Side-chain changes in a minibinder against excinuclease ABC subunit C

Target, from bacterial excinuclease ABC subunit C (possibly a single domain): MYYVYTIRSHVDGRIYVGFSNELKQRVKAHNTGQSKYTAKYKPWDLIFYSAFEKQNTAKEFEQYLKSHSGKAFANKHLFRD

Starting minibinder, 91 residues: MKKIKLYGEGEGEITIEEANKLLKEKDDKGIWVIVYKSNKPLDEKEFKNIDAIFHFNSEKLDLTLEEAKEIVKQIFKNMGIPIESIILIED

Here is the predicted structure of the unmutated complex.
């Protein structure tokens, strides 16, 4: 399974969208400062994830969530900020 | 052992233990939305044909089961991917 996940920072509520085939290990890495981009805003909550059988479908969903339209959709329906 | 309701085009009820055998991400509280392809009513043997699993953290998100279902349907519509069957599971 190929995972697309969304984490939310405790620091300022910002959202990070990621892709992994090892979800729990990847989320742990974000929360232990092993990623330069996300380390400044740790700790992070795992808010939402999806698992897809096909990698291409998962990458398409990741791209959607990172797009302007996907961010707007998620903010309106998931995060309601 | 908790029982969870199946919603949508699937039939019957399954236990959380039975659902967790199909799901690789266990121990999380929330709403699971399972998208699968089948030309038959879903049973335990058909769970291996799962296209996608969505999990919404109910401690961090204020969503109902119906809202979670509509979000997944809208996501697949926006991606241009048809949905044949959906199962909803709440922990």
């Amino acid at each position: 399974m190929y995972y697309v996940y969304t984490i939310r920072s405790h620091v300022d509520g910002r959202i990070y969208v990621g892709f992994s085939n090892e979800l729990k290990q990847r989320v742990k890495a974000h929360n232990t400062g092993q990623s330069k981009y996300t380390a400044k805003y740790k700790p992070w909550d795992l808010i939402f994830y999806s698992a897809f059988e096909k990698q291409n479908t998962a990458k398409e969903f990741e791209q959607y969530l990172k797009s302007h339209s996907g961010k707007a959709f998620a903010n309106k329906h998931l995060f309601r900020d | 052992m908790k029982k969870i309701k199946l919603y949508g085009e699937g039939e019957g009820e399954i236990t959380i233990e039975e659902a967790n055998k199909l799901l690789k991400e266990k121990d999380d509280k929330g709403i699971w939305v399972i998208v699968y392809k089948s030309n038959k009513p879903l049973d335990e043997k058909e769970f291996k044909n799962i296209d996608a699993i969505f999990h919404f953290n109910s401690e961090k998100l204020d969503l109902t089961l119906e809202e979670a279902k509509e979000i997944v349907k809208q996501i697949f519509k926006n991606m241009g991917i048809p949905i044949e069957s959906i199962i909803l599971i709440e922990d």

The site combined a target strand, running from D45 to F52, with a largely hydrophobic helical surface bearing F61, Y64, F73 and L78. The binder's third strand, residues 52 to 57, paired with the target strand through backbone hydrogen bonds, while its second helix laid I71, I75 and M79 against the helical surface. Salt bridges joined binder K60 to target D45 and binder E67 to target R80.

All structures and outcomes here were computed, by modelling each complex and scoring its interface, and none was measured. Each round altered the best design so far, called the template, and changes were carried forward only where stated.

1. N78→D and E84→K changed a helix residue hydrogen-bonded to target Y64 and a loop residue with no lasting target contact. Predicted binding was essentially unchanged. Binder D78 kept both the hydrogen bond and the packing, suggesting that a carboxylate could stand in for the amide, and K84 found no partner.

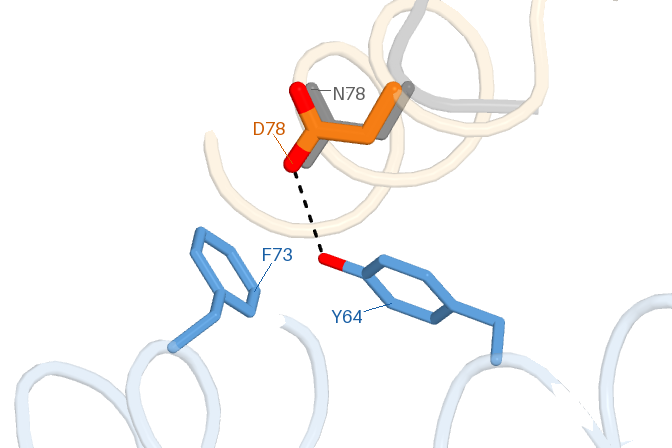
N78→D with target Y64 and F73; close-ups show the old side chain in gray, the new one in orange and target residues in blue. Dashes in these pictures mark polar contacts in a single prediction; the description keeps to bonds found in a majority of the models.

2. D51→H removed a negative charge beside target E53, and F54→M replaced a strand residue resting on target F48, S50, F52 and F61. The pair was predicted to be tolerated, without gain. H51 lost a backbone hydrogen bond to target E53, and M54 reached only target F48 and S50. Less repulsion and a new salt bridge from binder K37 to target E53 may have compensated.

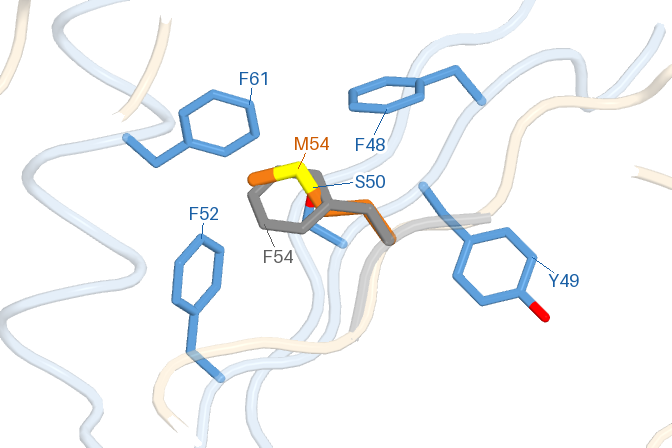
F54→M with target F48, Y49, S50, F52 and F61.

3. A19→V, H55→N and K69→M came together. Of the old residues only H55 steadily touched the target, pairing with the backbone of Y49 and packing against it. The design was predicted to bind more tightly and became the template. N55 kept those contacts, the two helix positions stayed out of the interface, and binder D28 settled against target Y49. No single change could be credited.

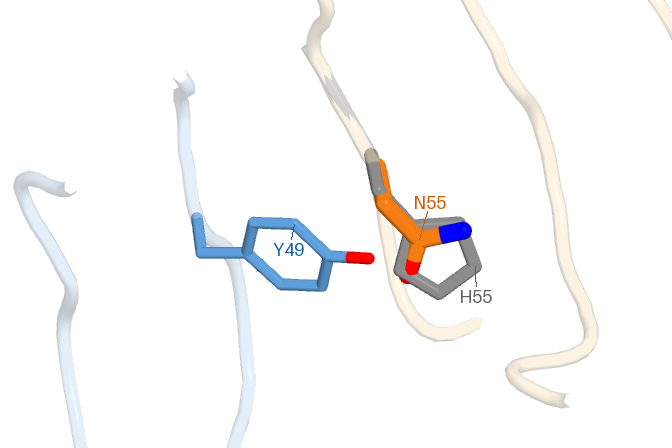
H55→N with target Y49.

4. D28→L and D51→G removed two loop aspartates. The first had contacted target Y49 and formed a salt bridge with target K24, and the second had bonded to the backbone of target E53. The modelled interaction got weaker. G51 kept its backbone bond, but L28 disengaged and binder W32 left target Y49. Leucine's inability to make the aspartate's polar contacts was a plausible cause, as was glycine's flexibility.

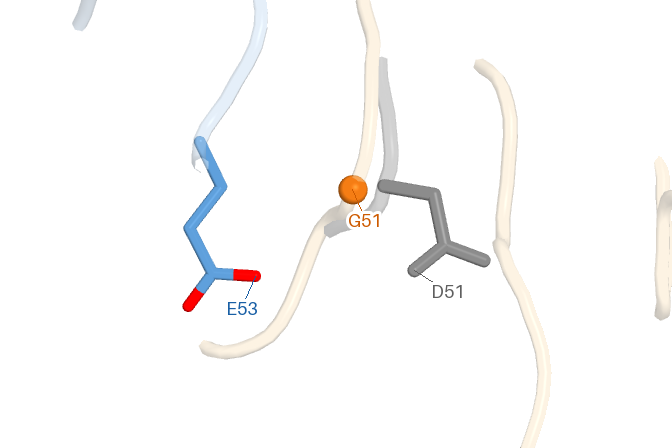
D51→G with target E53.

5. I53→Y and N78→E altered a strand residue paired with target A51 and the helix residue bonded to target Y64. The score stayed about level. Y53 added packing against target M1 and A51 and a hydrogen bond to target Y3, whereas E78 touched target Y64 without bonding to it. Gain and loss may have cancelled.

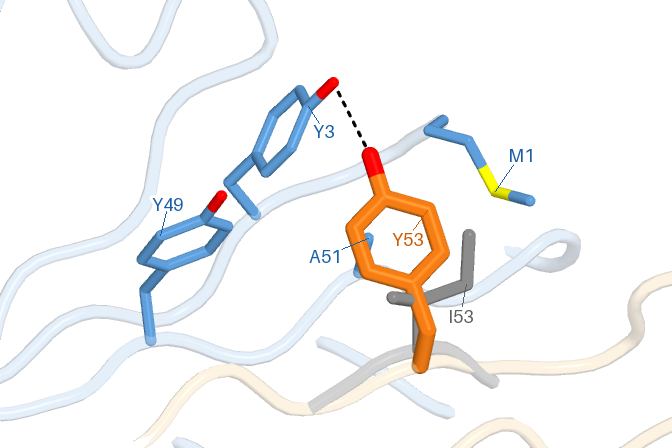
I53→Y with target M1, Y3, Y49 and A51.

6. N57→G removed a strand side chain that hydrogen-bonded to the backbone of target L46, and I71→W enlarged a helix residue lying against target F73, H77 and L78. Predicted binding was reduced. G57 lost that bond and its backbone pairing with target I47. W71 met target F48, L65 and F73, while binder I75 and N78 lost some packing. A frayed strand end or a crowded helix could each have been responsible.

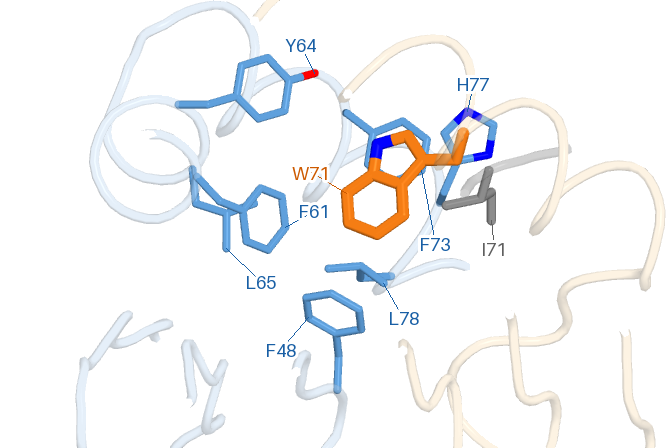
I71→W with target F48, F61, Y64, L65, F73, H77 and L78.

7. F47→K and I75→Q replaced a loop residue touching target M1 and a helix residue seated on target F61 and F73. The design was predicted to bind more weakly. K47 made no lasting contact, Q75 lay against target F61 and Y64, and binder I71 left target L78. An amide probably suited this aromatic patch poorly, though the lost loop contact may also have mattered.

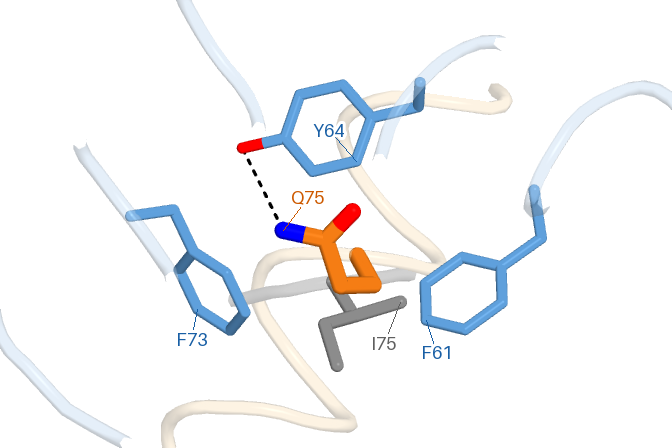
I75→Q with target F61, Y64 and F73.

8. D27→S changed a loop residue that grazed target K24, and E67→D shortened the helix residue bridged to target R80. Both together were predicted to be tolerated, with no advantage. S27 only brushed target Y49, and D67 kept the salt bridge, presumably because the flexible arginine could reach a shorter acid.

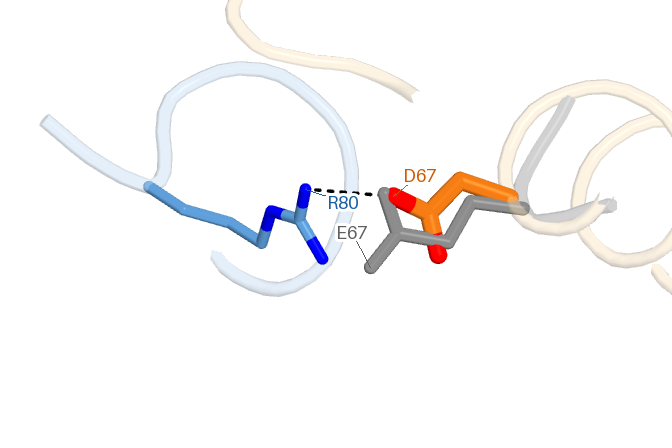
E67→D with target R80.

9. L61→A trimmed a loop residue nestled among target I47, L78 and F79, and M79→F replaced a helix residue lying on target E60 and F61. The result was far inferior by the score. A61 hardly reached target L78. The new phenylalanine added contact with target Y64, but binder N78 stopped packing there and binder F54 left target F61. A cavity beneath the loop and a rigid ring displacing its neighbours were both likely costs.

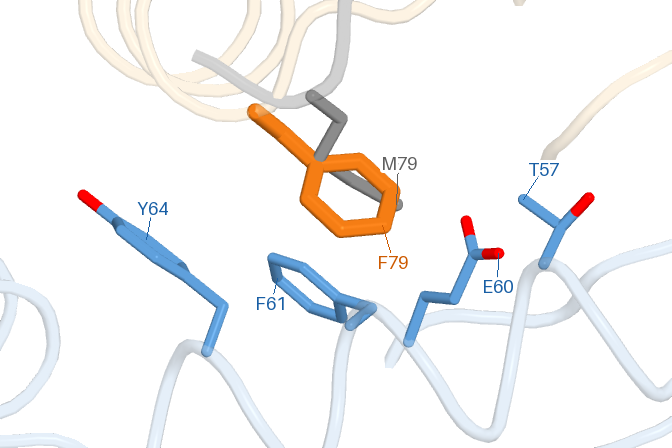
M79→F with target T57, E60, F61 and Y64.

10. E46→L and E84→K replaced two binder loop glutamates, neither in regular contact with the target. Predicted binding was improved, and this design became the template. The new residues made no lasting contact either, but binder E44 gained a hydrogen bond and packing with target Y3, binder N55 added a hydrogen bond to target Y49, and binder D28 let go. The effect was apparently indirect, and the contacts did not reveal how it arose.

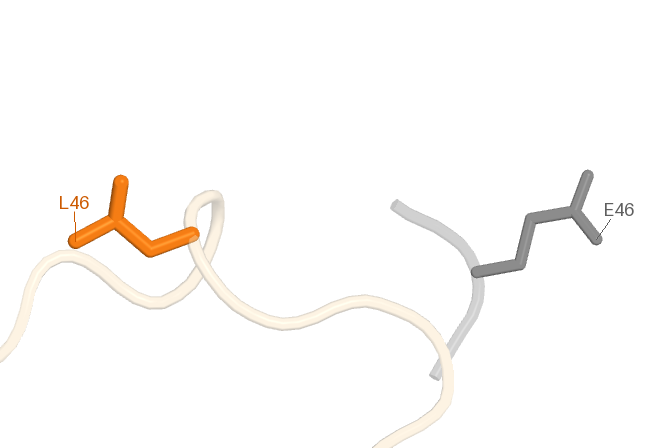
E46→L, with the old binder laid onto the new pose and no target residue near enough to draw.

11. F54→L and N55→V changed neighbours in the binder strand, the first touching target F48, S50, F52 and F61 and the second bonded to target Y49. The modelled interaction got stronger, and both entered the template. L54 gave up only target F52, and V55 kept its backbone pairing and packing. Binder I75 reached target Y64, while the backbones of binder K60 and D62 bonded to target R8 and R80, respectively. Valine's preference for strands and leucine's smaller bulk may have let the binder seat better.

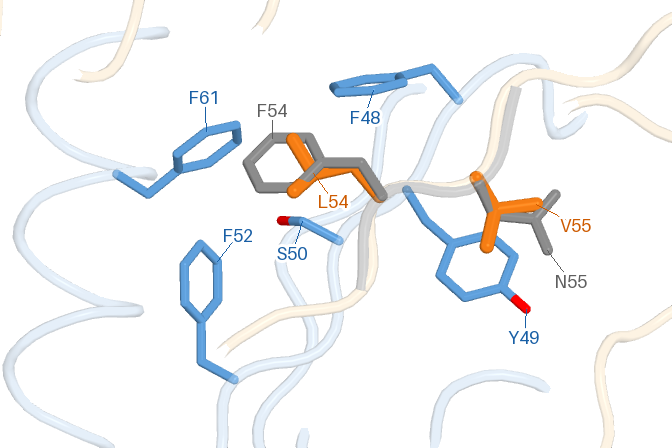
F54→L and N55→V with target F48, Y49, S50, F52 and F61.

12. I50→R, Q74→M and F76→W were made together. Loop residue I50 had skimmed target M1 and E53; in the helix, Q74 had touched target F73, and F76 target F52 and F61. Predicted binding was sharply reduced. R50 formed a salt bridge with target E53 and M74 added target H77, yet both W76 and binder L54 lost target F61. The bulky indole may have disrupted central packing that gains at the rim could not replace.

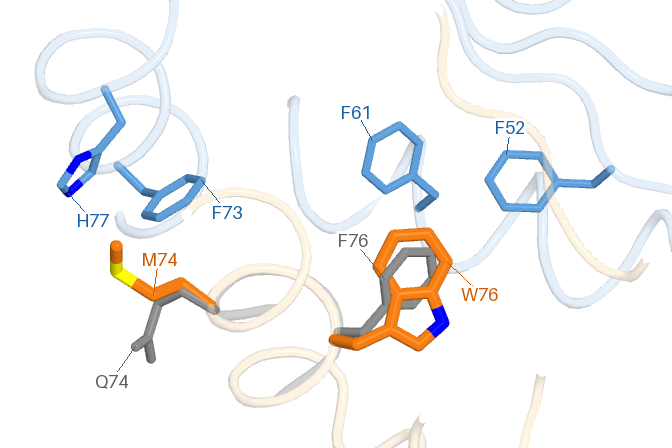
F76→W and Q74→M with target F52, F61, F73 and H77.

13. V55→E and L61→E put acids where the binder had packed against target Y49 and I47, respectively. The pair was predicted to be severely damaging. E55 kept its contacts and added a hydrogen bond, but E61 left target I47, binder N57 lost its bonds to the target strand, and binder L54 left target F61. A charge in the hydrophobic niche of position 61 seemed the likelier cause.

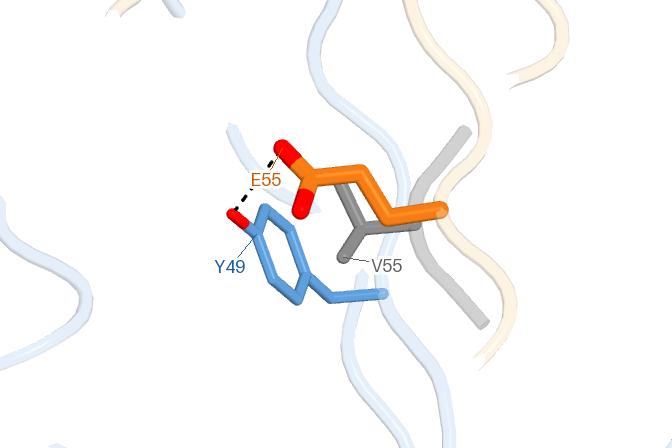
V55→E with target Y49.

14. L61→V shortened the loop residue on target I47, and E67→P replaced the salt-bridge partner of target R80. The design was predicted to bind much more weakly. V61 still touched target I47, but the salt bridge vanished, along with the binder loop's backbone bonds to target R8 and R80. Proline, lacking both a charge and a backbone NH, may have unsettled this corner, though a cost from valine could not be excluded.

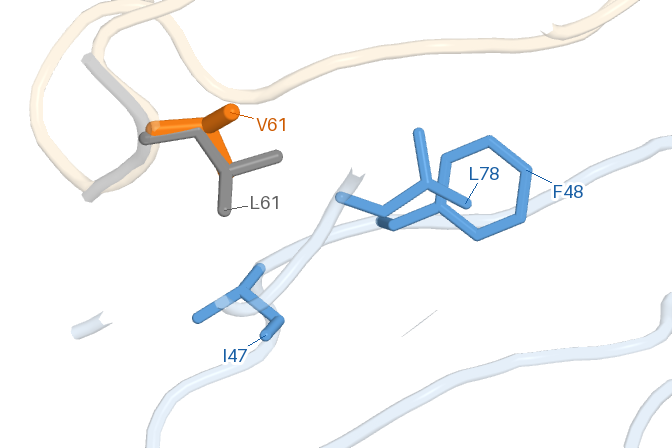
L61→V with target I47, F48 and L78.

15. A52→Y enlarged a strand residue facing target F52, and I75→L reshaped the helix residue on target F61, Y64 and F73. This design was inferior by the score. Both positions kept their partners, but binder D51 lost its backbone bond to target E53, binder F76 left target F52, and binder D62 released target R80. The tyrosine may have been too large for the start of the strand.

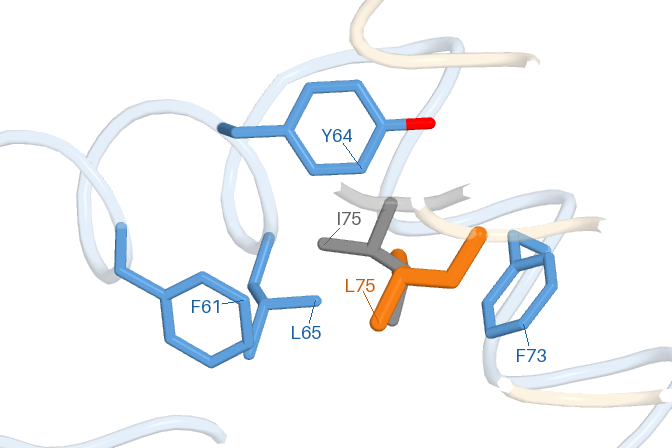
I75→L with target F61, Y64, L65 and F73.

16. D51→N neutralised the residue paired with target E53, and M79→F replaced a methionine that by then touched target E60, F61 and Y64. The modelled interaction got weaker. N51 added a hydrogen bond and the phenylalanine kept methionine's partners, but binder L54 and F76 lost target F61, and binder I75 lost target Y64. As in round 9, the ring appeared to fit at its neighbours' expense.

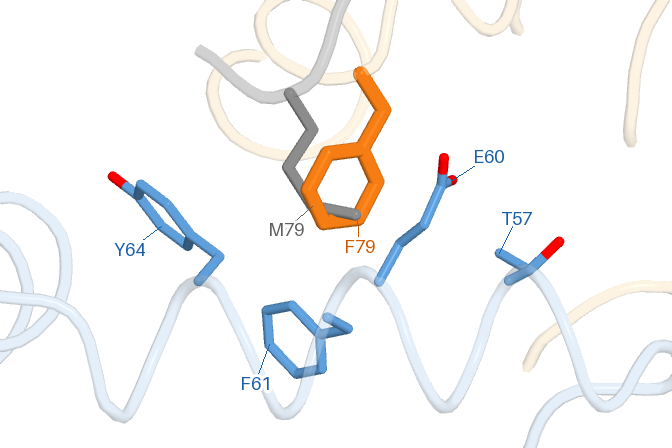
M79→F with target T57, E60, F61 and Y64.

17. I53→Y, L54→F and M79→K changed the strand partner of target A51, its neighbour on target F48, S50 and F61, and the methionine on target E60, F61 and Y64. Predicted binding was greatly reduced. Both new rings added contacts, but K79 traded its packing for a salt bridge with target E60, and binder I75, F76 and N78 each lost contact or bonding with the aromatic patch. Since Y53 and F54 had each been accommodated before, the lysine was the main suspect.

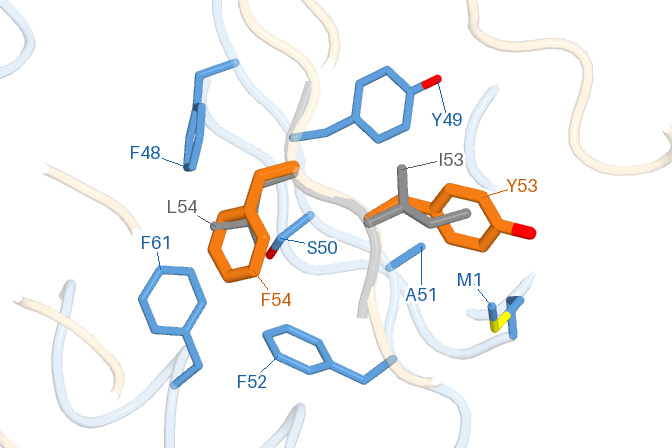
L54→F and I53→Y with target M1, F48, Y49, S50, A51, F52 and F61.

18. D51→E and I53→M altered residues whose backbones paired with target E53 and A51. The combination was predicted to be damaging. Both bonds survived and M53 added packing against target A51, but the longer E51 brought its charge close to target E53. Repulsion may have contributed, along with the loss of a strand-favoring, β-branched isoleucine.

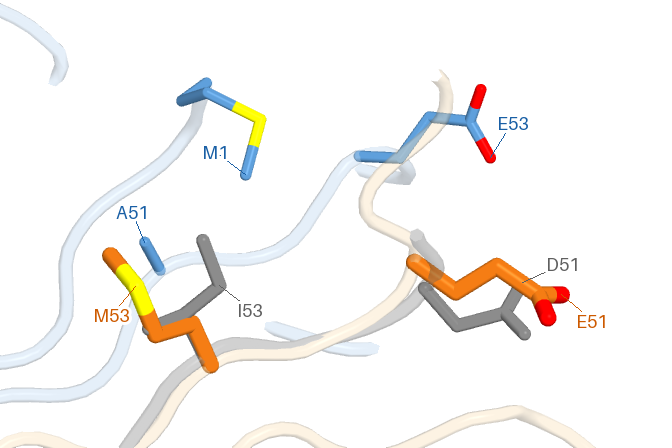
I53→M and D51→E with target M1, A51 and E53.

19. V55→S and N78→Q changed the binder's partners for target Y49 and Y64. The modelled interaction held about steady, so the template stayed. Both new residues kept their hydrogen bonds and packing, which probably explained the tolerance. Binder P41 and L42 also reached target Y49, while binder F76 slipped off target F61.

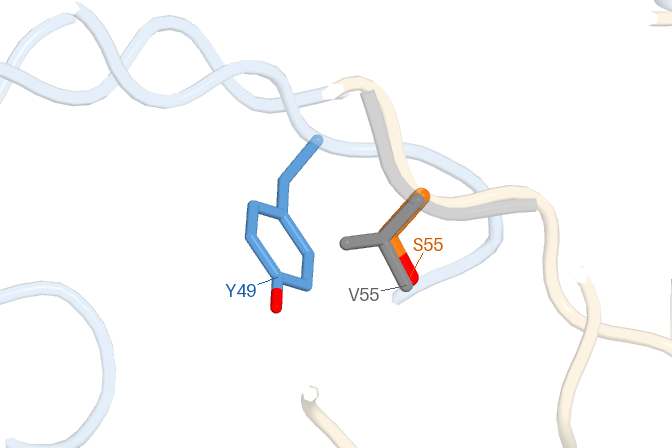
V55→S with target Y49.

The best design overall was the template from round 11, which carried A19→V, E46→L, F54→L, H55→V (by way of asparagine), K69→M and E84→K. It was far superior to the start by the score, and its interface was predicted with confidence.

Final sequence: MKKIKLYGEGEGEITIEEVNKLLKEKDDKGIWVIVYKSNKPLDEKLFKNIDAILVFNSEKLDLTLEEAMEIVKQIFKNMGIPIKSIILIED

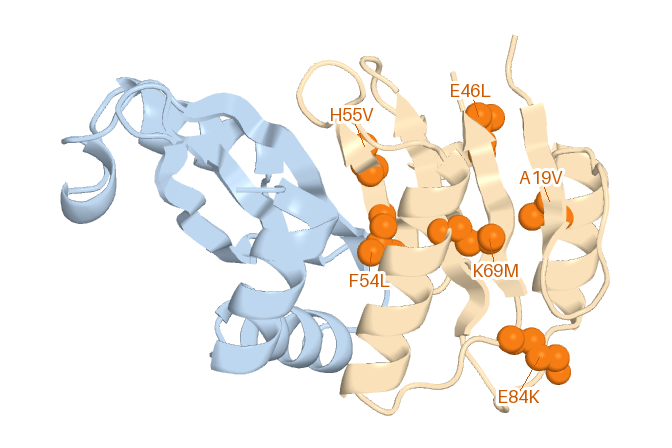
The final complex, with the target in pale blue, the binder in pale orange and side chains that differ from the start as orange spheres.

Against this target, the predictions favored unbroken pairing between binder residues 51 to 57 and the target strand, with a small residue at 52, leucine at 54 alongside valine at 55, and asparagine at 57. On the binder helix they favored I71, I75, F76 and a flexible M79 covering the aromatic surface around target F61. Between strand and helix they favored leucine at 61, supported by K60 facing target D45 and an acid at 67 facing target R80. Binder positions 55 and 78 accepted several side chains.

Because changes always came in groups, the things to avoid remained inferences: larger rings at binder positions 52, 71, 76 or 79; polar or charged residues at 61, 75 or 79; a shorter side chain at 61; glycine at 57; proline at 67; and glutamate at 51. Extra contacts at a changed position often failed to improve predicted binding when its neighbours lost their hold on the target strand or on target F61 and Y64.